Redesigning a nanobody against a YdeI/OmpD-associated protein

The target is a bacteriocin-protection protein, YdeI or OmpD-associated, from Chitinophagaceae, or possibly one domain of it.

Target sequence: MIAFSALIDKFGQMGEKTGWTYVLVPQEIAQQIKPDTRKSFRVKGKLNSVTINSVALMPMGGGDFILVLNANMRKQLKQPVGSTISLQLEEDTRPLTLPEDLLECLEDEPLAKANFFALPPSHRQYYGRWIEETKTETTRTKRIAQTITALAKNQDYGAMIRENKKQA

Starting nanobody, numbered sequentially rather than by an antibody scheme: QVQLQESGGGLVQAGGSLRLSCAASGISISSFDLAWYRQTPGKQRERIAIIDTRGITDYVDSVKGRFTISRDDAKNTMYLQMNSLIPEDTAVYYCNLAAMYNGEDLEFWGRGTQVTVSS

Backbone model:
């Protein structure tokens, strides 16, 4: 496990009001975690006292990576942009799996099933993680239904999420 | 700062070809799905071609067989080869990077380049 400190920063495009919150994982640190890679890989460990698992690092070019902080991580960290946090990271090599209840539901939905398995494996995992992050069976069942509805329309994950925000 | 800059647009006669380029800075494209969109005045922006991180492509029917999307991750650049152009292809063309990391939807847009196809 590799320990270091990093600044919470915000990432965006010129002229955009929204951005993504992240911490830098410098090339030197990334190489200690996983040698000889310039592609995305997953890490586990801690951000301050917050435990993380299966968190993808995004390559920035030149050997640096970033760790994008999602809403749940930011809520638990309670640290604003500009704060410095402590990281303890190691590679997470556990296999990615899909929710069995999603797979069972897809058997009854031939068009959604066909569209789902036509997706690249990494895109399938967007839906899987969205379903697995739920805390209640009611929310989980709702997200499976939303996933199947979007897949039946050949709607990608990002578009599904954006449409759900409009309807909420 | 992430920037996407399209180039290669312009005026071309029907039946002609153009190659659009989109150079990225401030971020590696290697972790993103890449797409080309186009927009005509008064209409919504339409995704016409996509290439994922594995190189798998998809196209809308109106451009299949005429347009080819490609990526060169080493040069941090993506391309759209447009052949057999018709006046209906006249639009502003935008490059797009999209991915999801840790449940966060990441999306970046280029500034657009005009393509005009004359009869």
């Amino acid at each position: 496990m590799i320990a270091f400190s990093a600044l919470i920063d915000k990432f965006g495009q010129m002229g955009e009001k929204t951005g993504w919150t992240y911490v830098l994982v410098p090339q030197e640190i990334a190489q200690q975690i996983k040698p000889d890679t310039r592609k995305s890989f997953r890490v586990k460990g801690k951000l301050n006292s917050v435990t993380i698992n299966s968190v993808a690092l995004m390559p920035m070019g030149g050997g640096d990576f970033i760790l994008v902080l999602n809403a749940n991580m930011r809520k638990q960290l309670k640290q604003p942009v500009g704060s410095t946090i402590s990281l303890q990271l190691e590679e997470d090599t556990r296999p990615l799996t899909l929710p069995e209840d999603l797979l069972e539901c897809l058997e009854d939905e031939p068009l959604a099933k066909a569209n789902f398995f036509a997706l690249p494996p990494s895109h399938r995992q967007y839906y899987g993680r969205w379903i697995e992050e739920t805390k209640t069976e009611t929310t989980r069942t709702k997200r499976i239904a939303q996933t199947i509805t979007a897949l039946a329309k050949n709607q990608d994950y990002g578009a599904m999420i954006r449409e759900n925000k409009k309807q909420a | 700062q992430v920037q996407l800059q399209e180039s290669g647009g312009g005026l071309v006669q029907a039946g002609g070809s153009l190659r659009l380029s989109c150079a990225a800075s401030g971020i590696s494209i290697s972790s993103f799905d890449l797409a080309w969109y186009r927009q005509t005045p008064g209409k919504q922006r339409e995704r016409i071609a996509i290439i994922d991180t594995r190189g798998i492509t998809d196209y809308v029917d109106s451009v299949k067989g005429r347009f080819t999307i490609s990526r060169d991750d080493a040069k941090n650049t993506m391309y759209l080869q447009m052949n057999s152009l018709i006046p209906e292809d006249t639009a502003v063309y935008y490059c797009n990077l999209a991915a999801m990391y840790n449940g966060e939807d990441l999306e970046f847009w280029g500034r657009g380049t005009q393509v005009t196809v004359s009869s």

Every structure and outcome here is a computed prediction, with nothing measured in a laboratory.

The first candidate, Gly26Lys + Arg54Ile + Glu104Tyr, is predicted to stick far worse than the starting design, which remains the baseline. Originally, Gly26 grazes target Phe11 and Met60, Arg54 rests on target Pro120, and Glu104 has several contacts, including a salt bridge to target Arg74. The variant cannot be placed reliably, so no single replacement can be blamed.

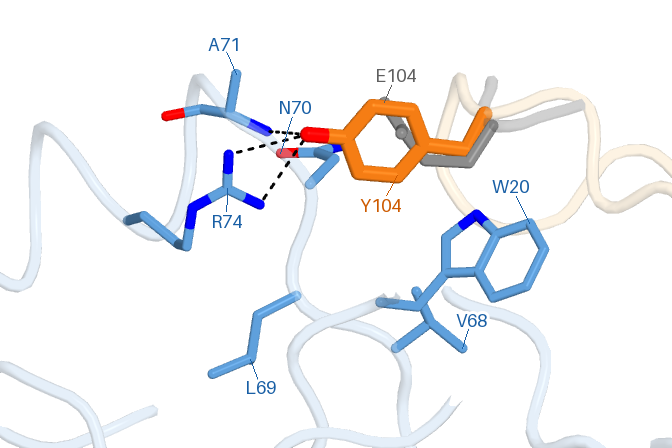
Glu104Tyr beside target Trp20, Val68, Asn70, Ala71 and Arg74, with the old side chain gray, the new one orange and target residues blue. The close-ups each come from a single predicted structure, whose polar contacts are dashed; the text follows the consensus of the predictions, so the two can differ.

The computed verdict on Asp52Asn + Asp105Leu + Phe108Tyr is greatly reduced binding. In the baseline, Asp52 has no stable contact, Asp105 pairs with target Arg162, and Phe108 lies against target Phe11, Gln13 and Trp20. Leucine cannot keep the charge pair, but without a trustworthy pose the cause stays open.

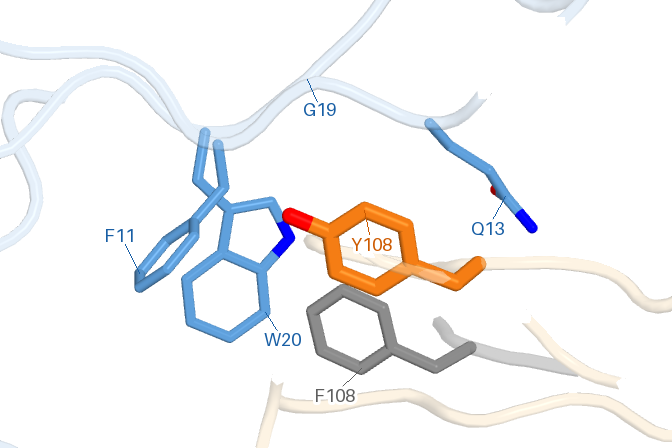
Phe108Tyr beside target Phe11, Gln13, Gly19 and Trp20.

With Tyr101Val, in the CDR3 loop, predicted engagement strengthens. Tyrosine spreads across target Ala56, Leu57, Met58 and Val68, whereas valine touches just Met58 and Val68. Binder Ser28 gains a backbone hydrogen bond with target Pro59, while binder Glu104 loses its salt bridge. A compact hydrophobic side chain may let the neighboring loops settle better. This candidate becomes the baseline.

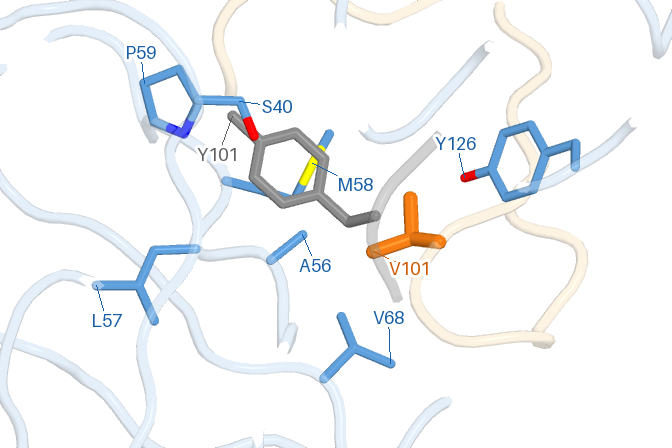
Tyr101Val beside target Ala56, Leu57, Met58, Pro59 and Val68.

The modelled effect of Phe108Tyr alone is a large loss of binding. This CDR3 ring keeps target Trp20 but loses Phe11 and Gln13. Tyrosine differs only by a hydroxyl, so the site probably lacks either room or a partner for that polar tip.

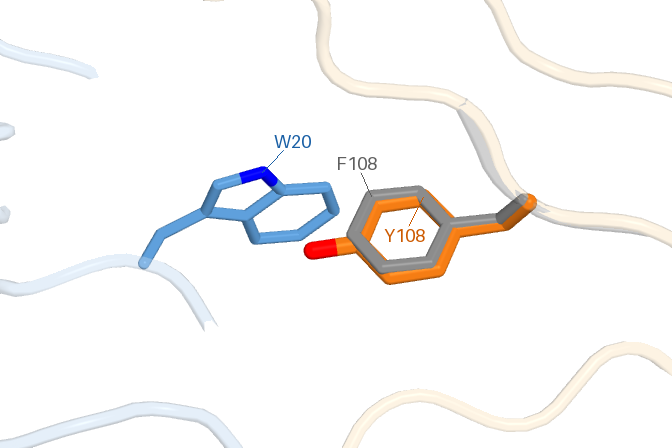
Phe108Tyr beside target Trp20, with the old binder laid onto the new pose.

The binder bearing Glu104Tyr is expected to hold less well than the baseline. Both residues touch target Asn70 and hydrogen-bond to the Ala71 backbone, but tyrosine gives up packing against Trp20 and Val68. A rigid ring may fit this CDR3 position less easily than flexible glutamate.

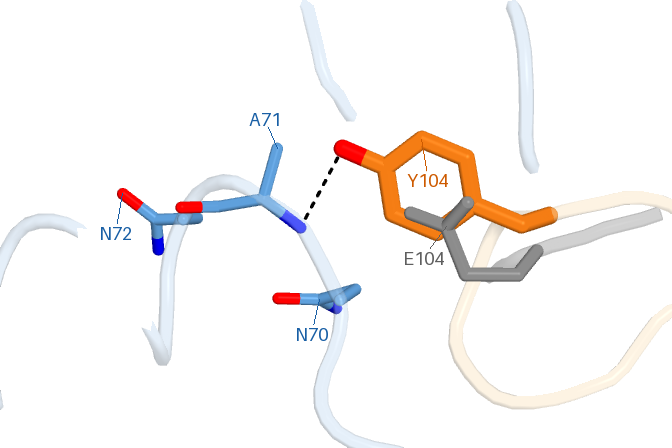
Glu104Tyr beside target Asn70, Ala71 and Asn72, with the old binder laid onto the new pose.

For Ser30Ala, in CDR1, the verdict is essentially unchanged predicted binding. Serine only brushes target Pro59, and alanine makes no lasting contact, suggesting that the hydroxyl contributes little. Binder Gln1 gains a hydrogen bond to the backbone of target Gly12 without evident benefit. The baseline keeps serine.

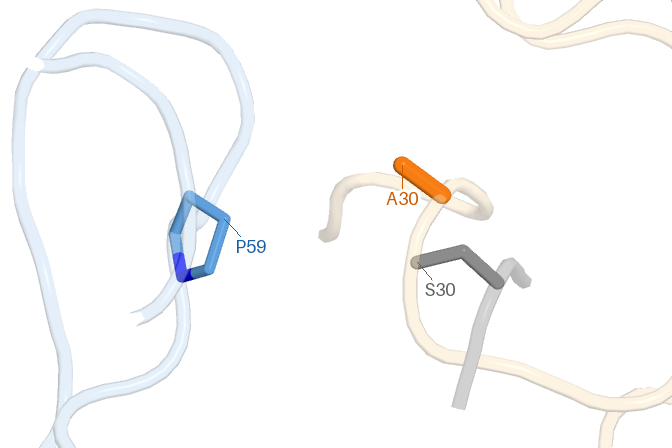
Ser30Ala beside target Pro59.

Modelled engagement by the Leu106His variant stays about the same. Leucine, in CDR3, touches target Trp20 and Val68, while histidine keeps only Trp20. Binder Glu104 also loses target Val68, but binder Phe32 and Val101 pick up target Trp20, so gains and losses may cancel. Leucine is retained.

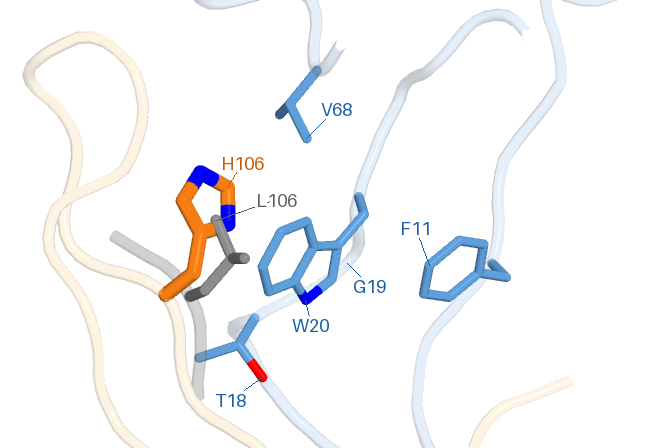
Leu106His beside target Phe11, Trp20 and Val68.

The effect of Ile27Tyr, in CDR1, is weaker predicted binding. Isoleucine skims target Pro59, Met60 and Ile66. Tyrosine packs against Met60 and forms a backbone hydrogen bond with it, and binder Glu104 regains its salt bridge to target Arg74. These added contacts do not explain the decline.

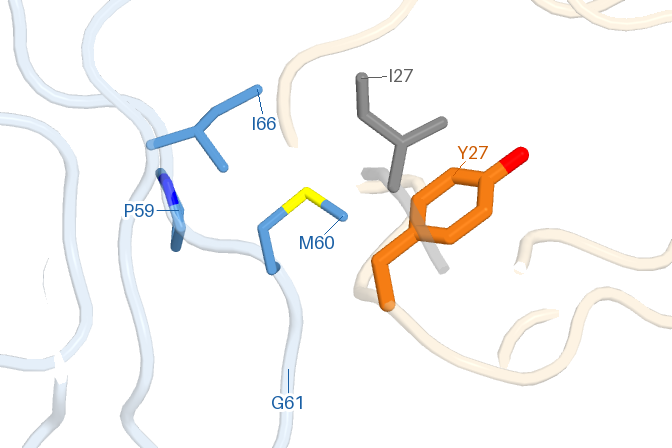
Ile27Tyr beside target Pro59, Met60, Gly61 and Ile66.

The candidate carrying Phe108Trp is predicted to stick worse than the baseline. Like tyrosine, tryptophan retains target Trp20 while losing Phe11 and Gln13. The backbone of neighboring binder Trp109 also loses its hydrogen bond to target Gln13. Both enlarged rings therefore point to a site sized for phenylalanine.

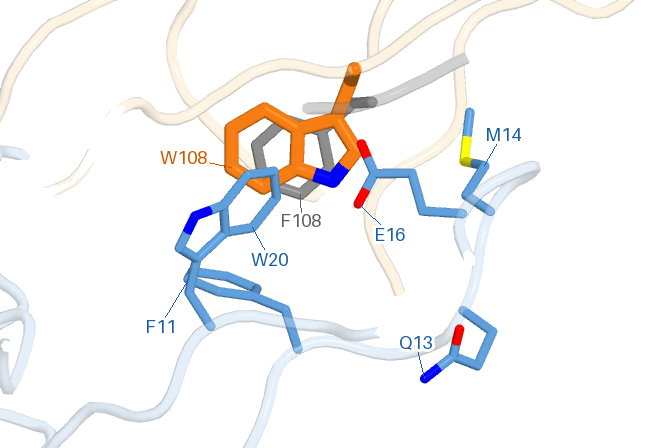
Phe108Trp beside target Phe11, Gln13, Met14 and Trp20.

The verdict on Val101Met is reduced binding in the model. Methionine keeps target Met58 but loses Val68. Binder Ile27 gains packing on target Met58 and the salt bridge to target Arg74 returns, yet these do not compensate. As with the original tyrosine, a longer side chain seems to fit less neatly than short, branched valine.

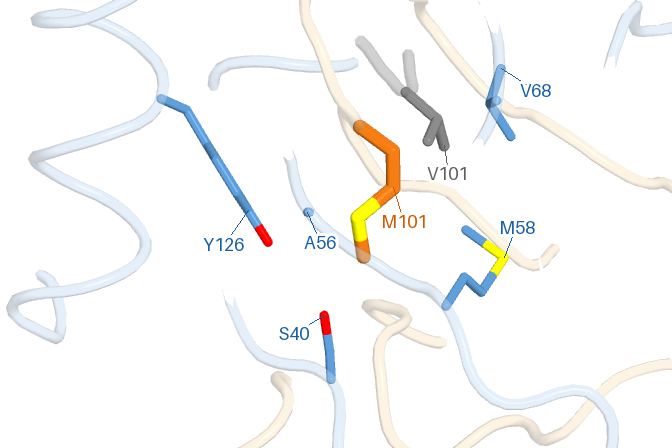
Val101Met beside target Ala56, Met58 and Val68.

With Ile56Arg, in CDR2, computed engagement increases. Isoleucine has no steady contact, and arginine only just reaches target Pro120. Elsewhere, binder Val2 and Phe108 gain packing against target Gly12, and Val2 forms a backbone hydrogen bond with target Met14. The local contact hardly explains the benefit, which may be indirect. Arg56 joins Val101 in the baseline.

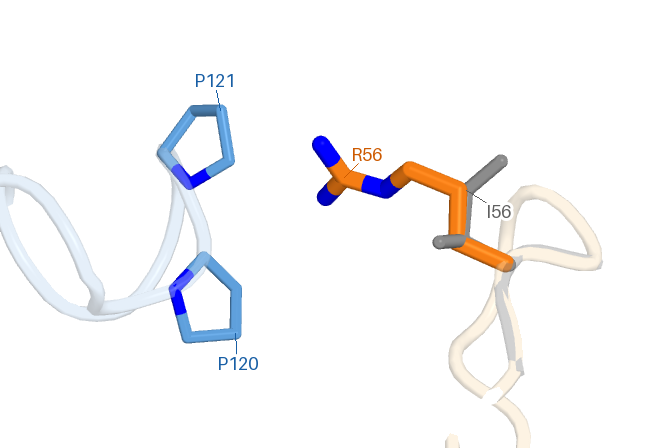
Ile56Arg beside target Pro120 and Pro121, with the old binder laid onto the new pose.

The predicted effect of Ser30Ala + Gly103Ala + Leu106Arg is a steep fall in binding. Beforehand, Ser30 grazes target Pro59, Gly103 has no stable contact, and Leu106 leans on target Trp20. No dependable pose emerges afterward. Since Ser30Ala was tolerated earlier, suspicion falls on CDR3, where alanine could restrict a turn or arginine could put charge against a hydrophobic surface.

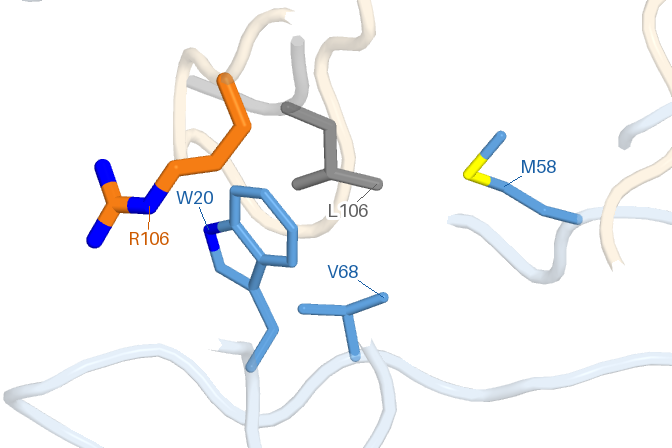
Leu106Arg beside target Trp20, Met58 and Val68, with the variant laid onto the earlier design's pose.

The binder with Gly26Tyr + Glu104Gln + Phe108His is expected to hold far less well than the baseline, and its pose shifts. Tyr26 merely brushes target Met60, as glycine did. Gln104 lacks glutamate's packing on target Trp20 and its hydrogen bond to Ala71, and His108 only grazes target Gly12, Gln13 and Trp20, where phenylalanine packed. Either CDR3 change could matter, but their shares cannot be separated.

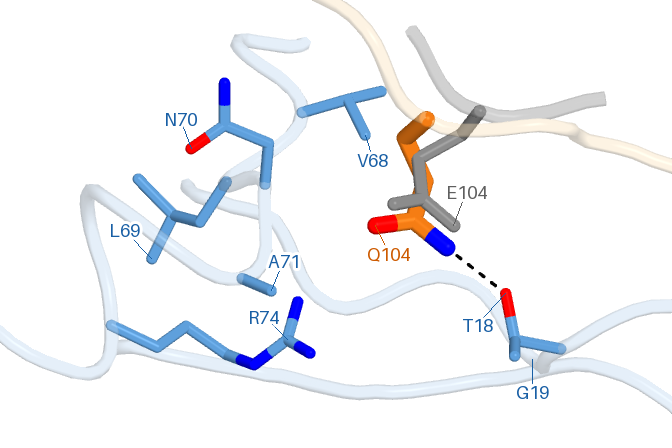
Glu104Gln beside target Val68, Asn70, Ala71 and Arg74.

The computed verdict on Ser31Asp + Arg54Asp + Asp105Tyr is improved binding. In CDR1, Asp31 turns serine's glancing contacts into a hydrogen bond to target Ser40 and packing on Met58. In CDR2, Asp54 gives up arginine's packing on target Pro121 and lightly touches Pro120. In CDR3, where aspartate only brushed target Trp20, Tyr105 bonds to it through the backbone, lies against target Tyr157, Gly158 and Ile161, and hydrogen-bonds to Arg162.

Tyrosine plausibly suits that helix by offering both a broad ring and a polar tip. Binder Asp33 also gains a hydrogen bond to target Tyr157, and binder Arg47 a salt bridge to target Asp156, although binder Met100 loses its backbone bond to target Tyr126. The credit belongs to the three replacements together, and all enter the baseline.

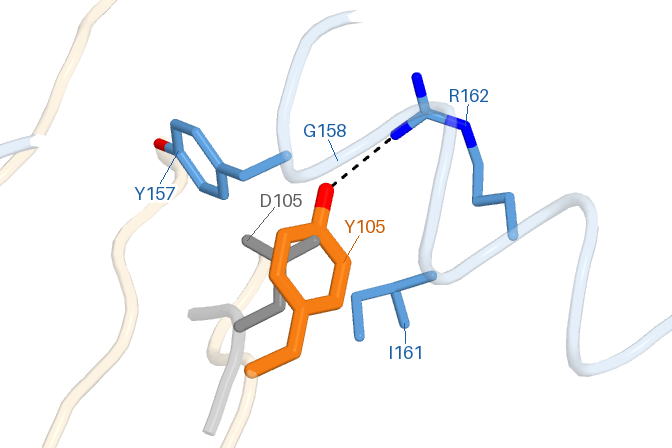
Asp105Tyr beside target Tyr157, Gly158, Ile161 and Arg162.

With Val101Tyr, which restores the starting residue, predicted engagement drops sharply. Tyrosine keeps target Met58 but trades Val68 for Ala56. Binder Ser28 and Asp31 lose their hydrogen bonds to target Pro59 and Ser40, respectively. This supports the inference that bulk at position 101 disturbs the seating of CDR1.

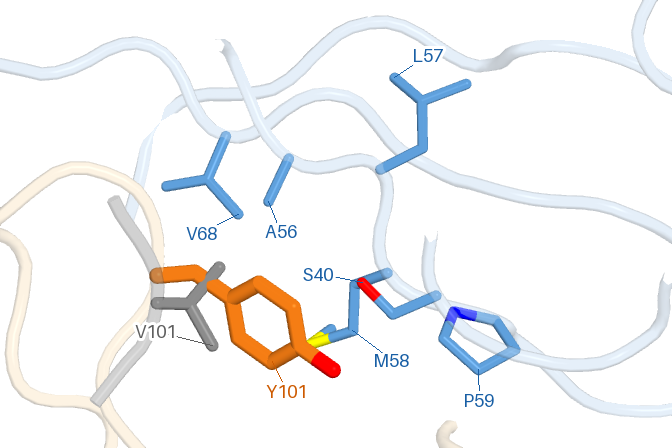
Val101Tyr beside target Ser40, Ala56, Met58, Pro59 and Val68.

The modelled effect of Asp31Thr + Ala99Ile + Phe108Trp is much weaker binding. Thr31 rests on target Pro59 instead of engaging Ser40 and Met58. Ile99 packs against target Met58, whereas alanine skimmed Tyr126 and Tyr157. Trp108 keeps target Trp20 but loses Gly12 and Gln13. Tryptophan was unfavorable alone and probably contributes, though the other replacements may add to the loss.

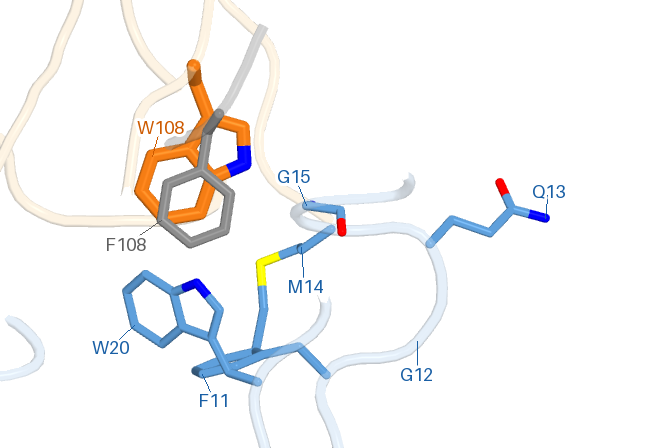
Phe108Trp beside target Phe11, Gly12, Gln13 and Trp20.

The best design overall carries Ser31Asp + Arg54Asp + Ile56Arg + Tyr101Val + Asp105Tyr. It is predicted to bind far better than the start, with a confidently modelled interface.

Final sequence: QVQLQESGGGLVQAGGSLRLSCAASGISISDFDLAWYRQTPGKQRERIAIIDTDGRTDYVDSVKGRFTISRDDAKNTMYLQMNSLIPEDTAVYYCNLAAMVNGEYLEFWGRGTQVTVSS

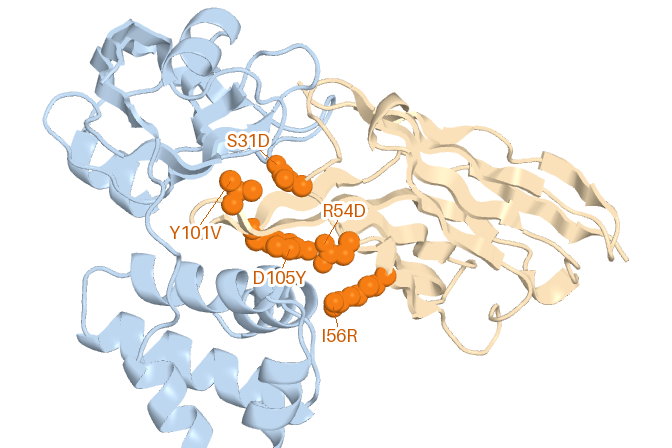
The whole final complex, with the target pale blue, the binder pale orange and side chains that differ from the start as orange spheres.

The predictions favor an interface carried mainly by CDR3. The clearest preferences are compact valine at binder position 101, against target Met58 and Val68, and phenylalanine at 108, against target Gly12, Gln13 and Trp20. Glutamate is preferred to tyrosine at 104, beside target Asn70 and Ala71. Binder Met100 packs among target Tyr126, Trp130, Tyr157 and Ile161, and binder Asn102 bonds to the target backbone at Ala56 and Val68, though neither was varied.

Around this core, the predictions favor binder Arg56 and, as a group, Asp31, Asp54 and Tyr105, with Asp31 reaching target Ser40 and Tyr105 covering the helix around target Ile161. Alanine at binder position 30 and histidine at 106 each appear tolerated. The changes to avoid are longer side chains at 101, larger rings at 108 and tyrosine at 27 or 104, even where they create new contacts.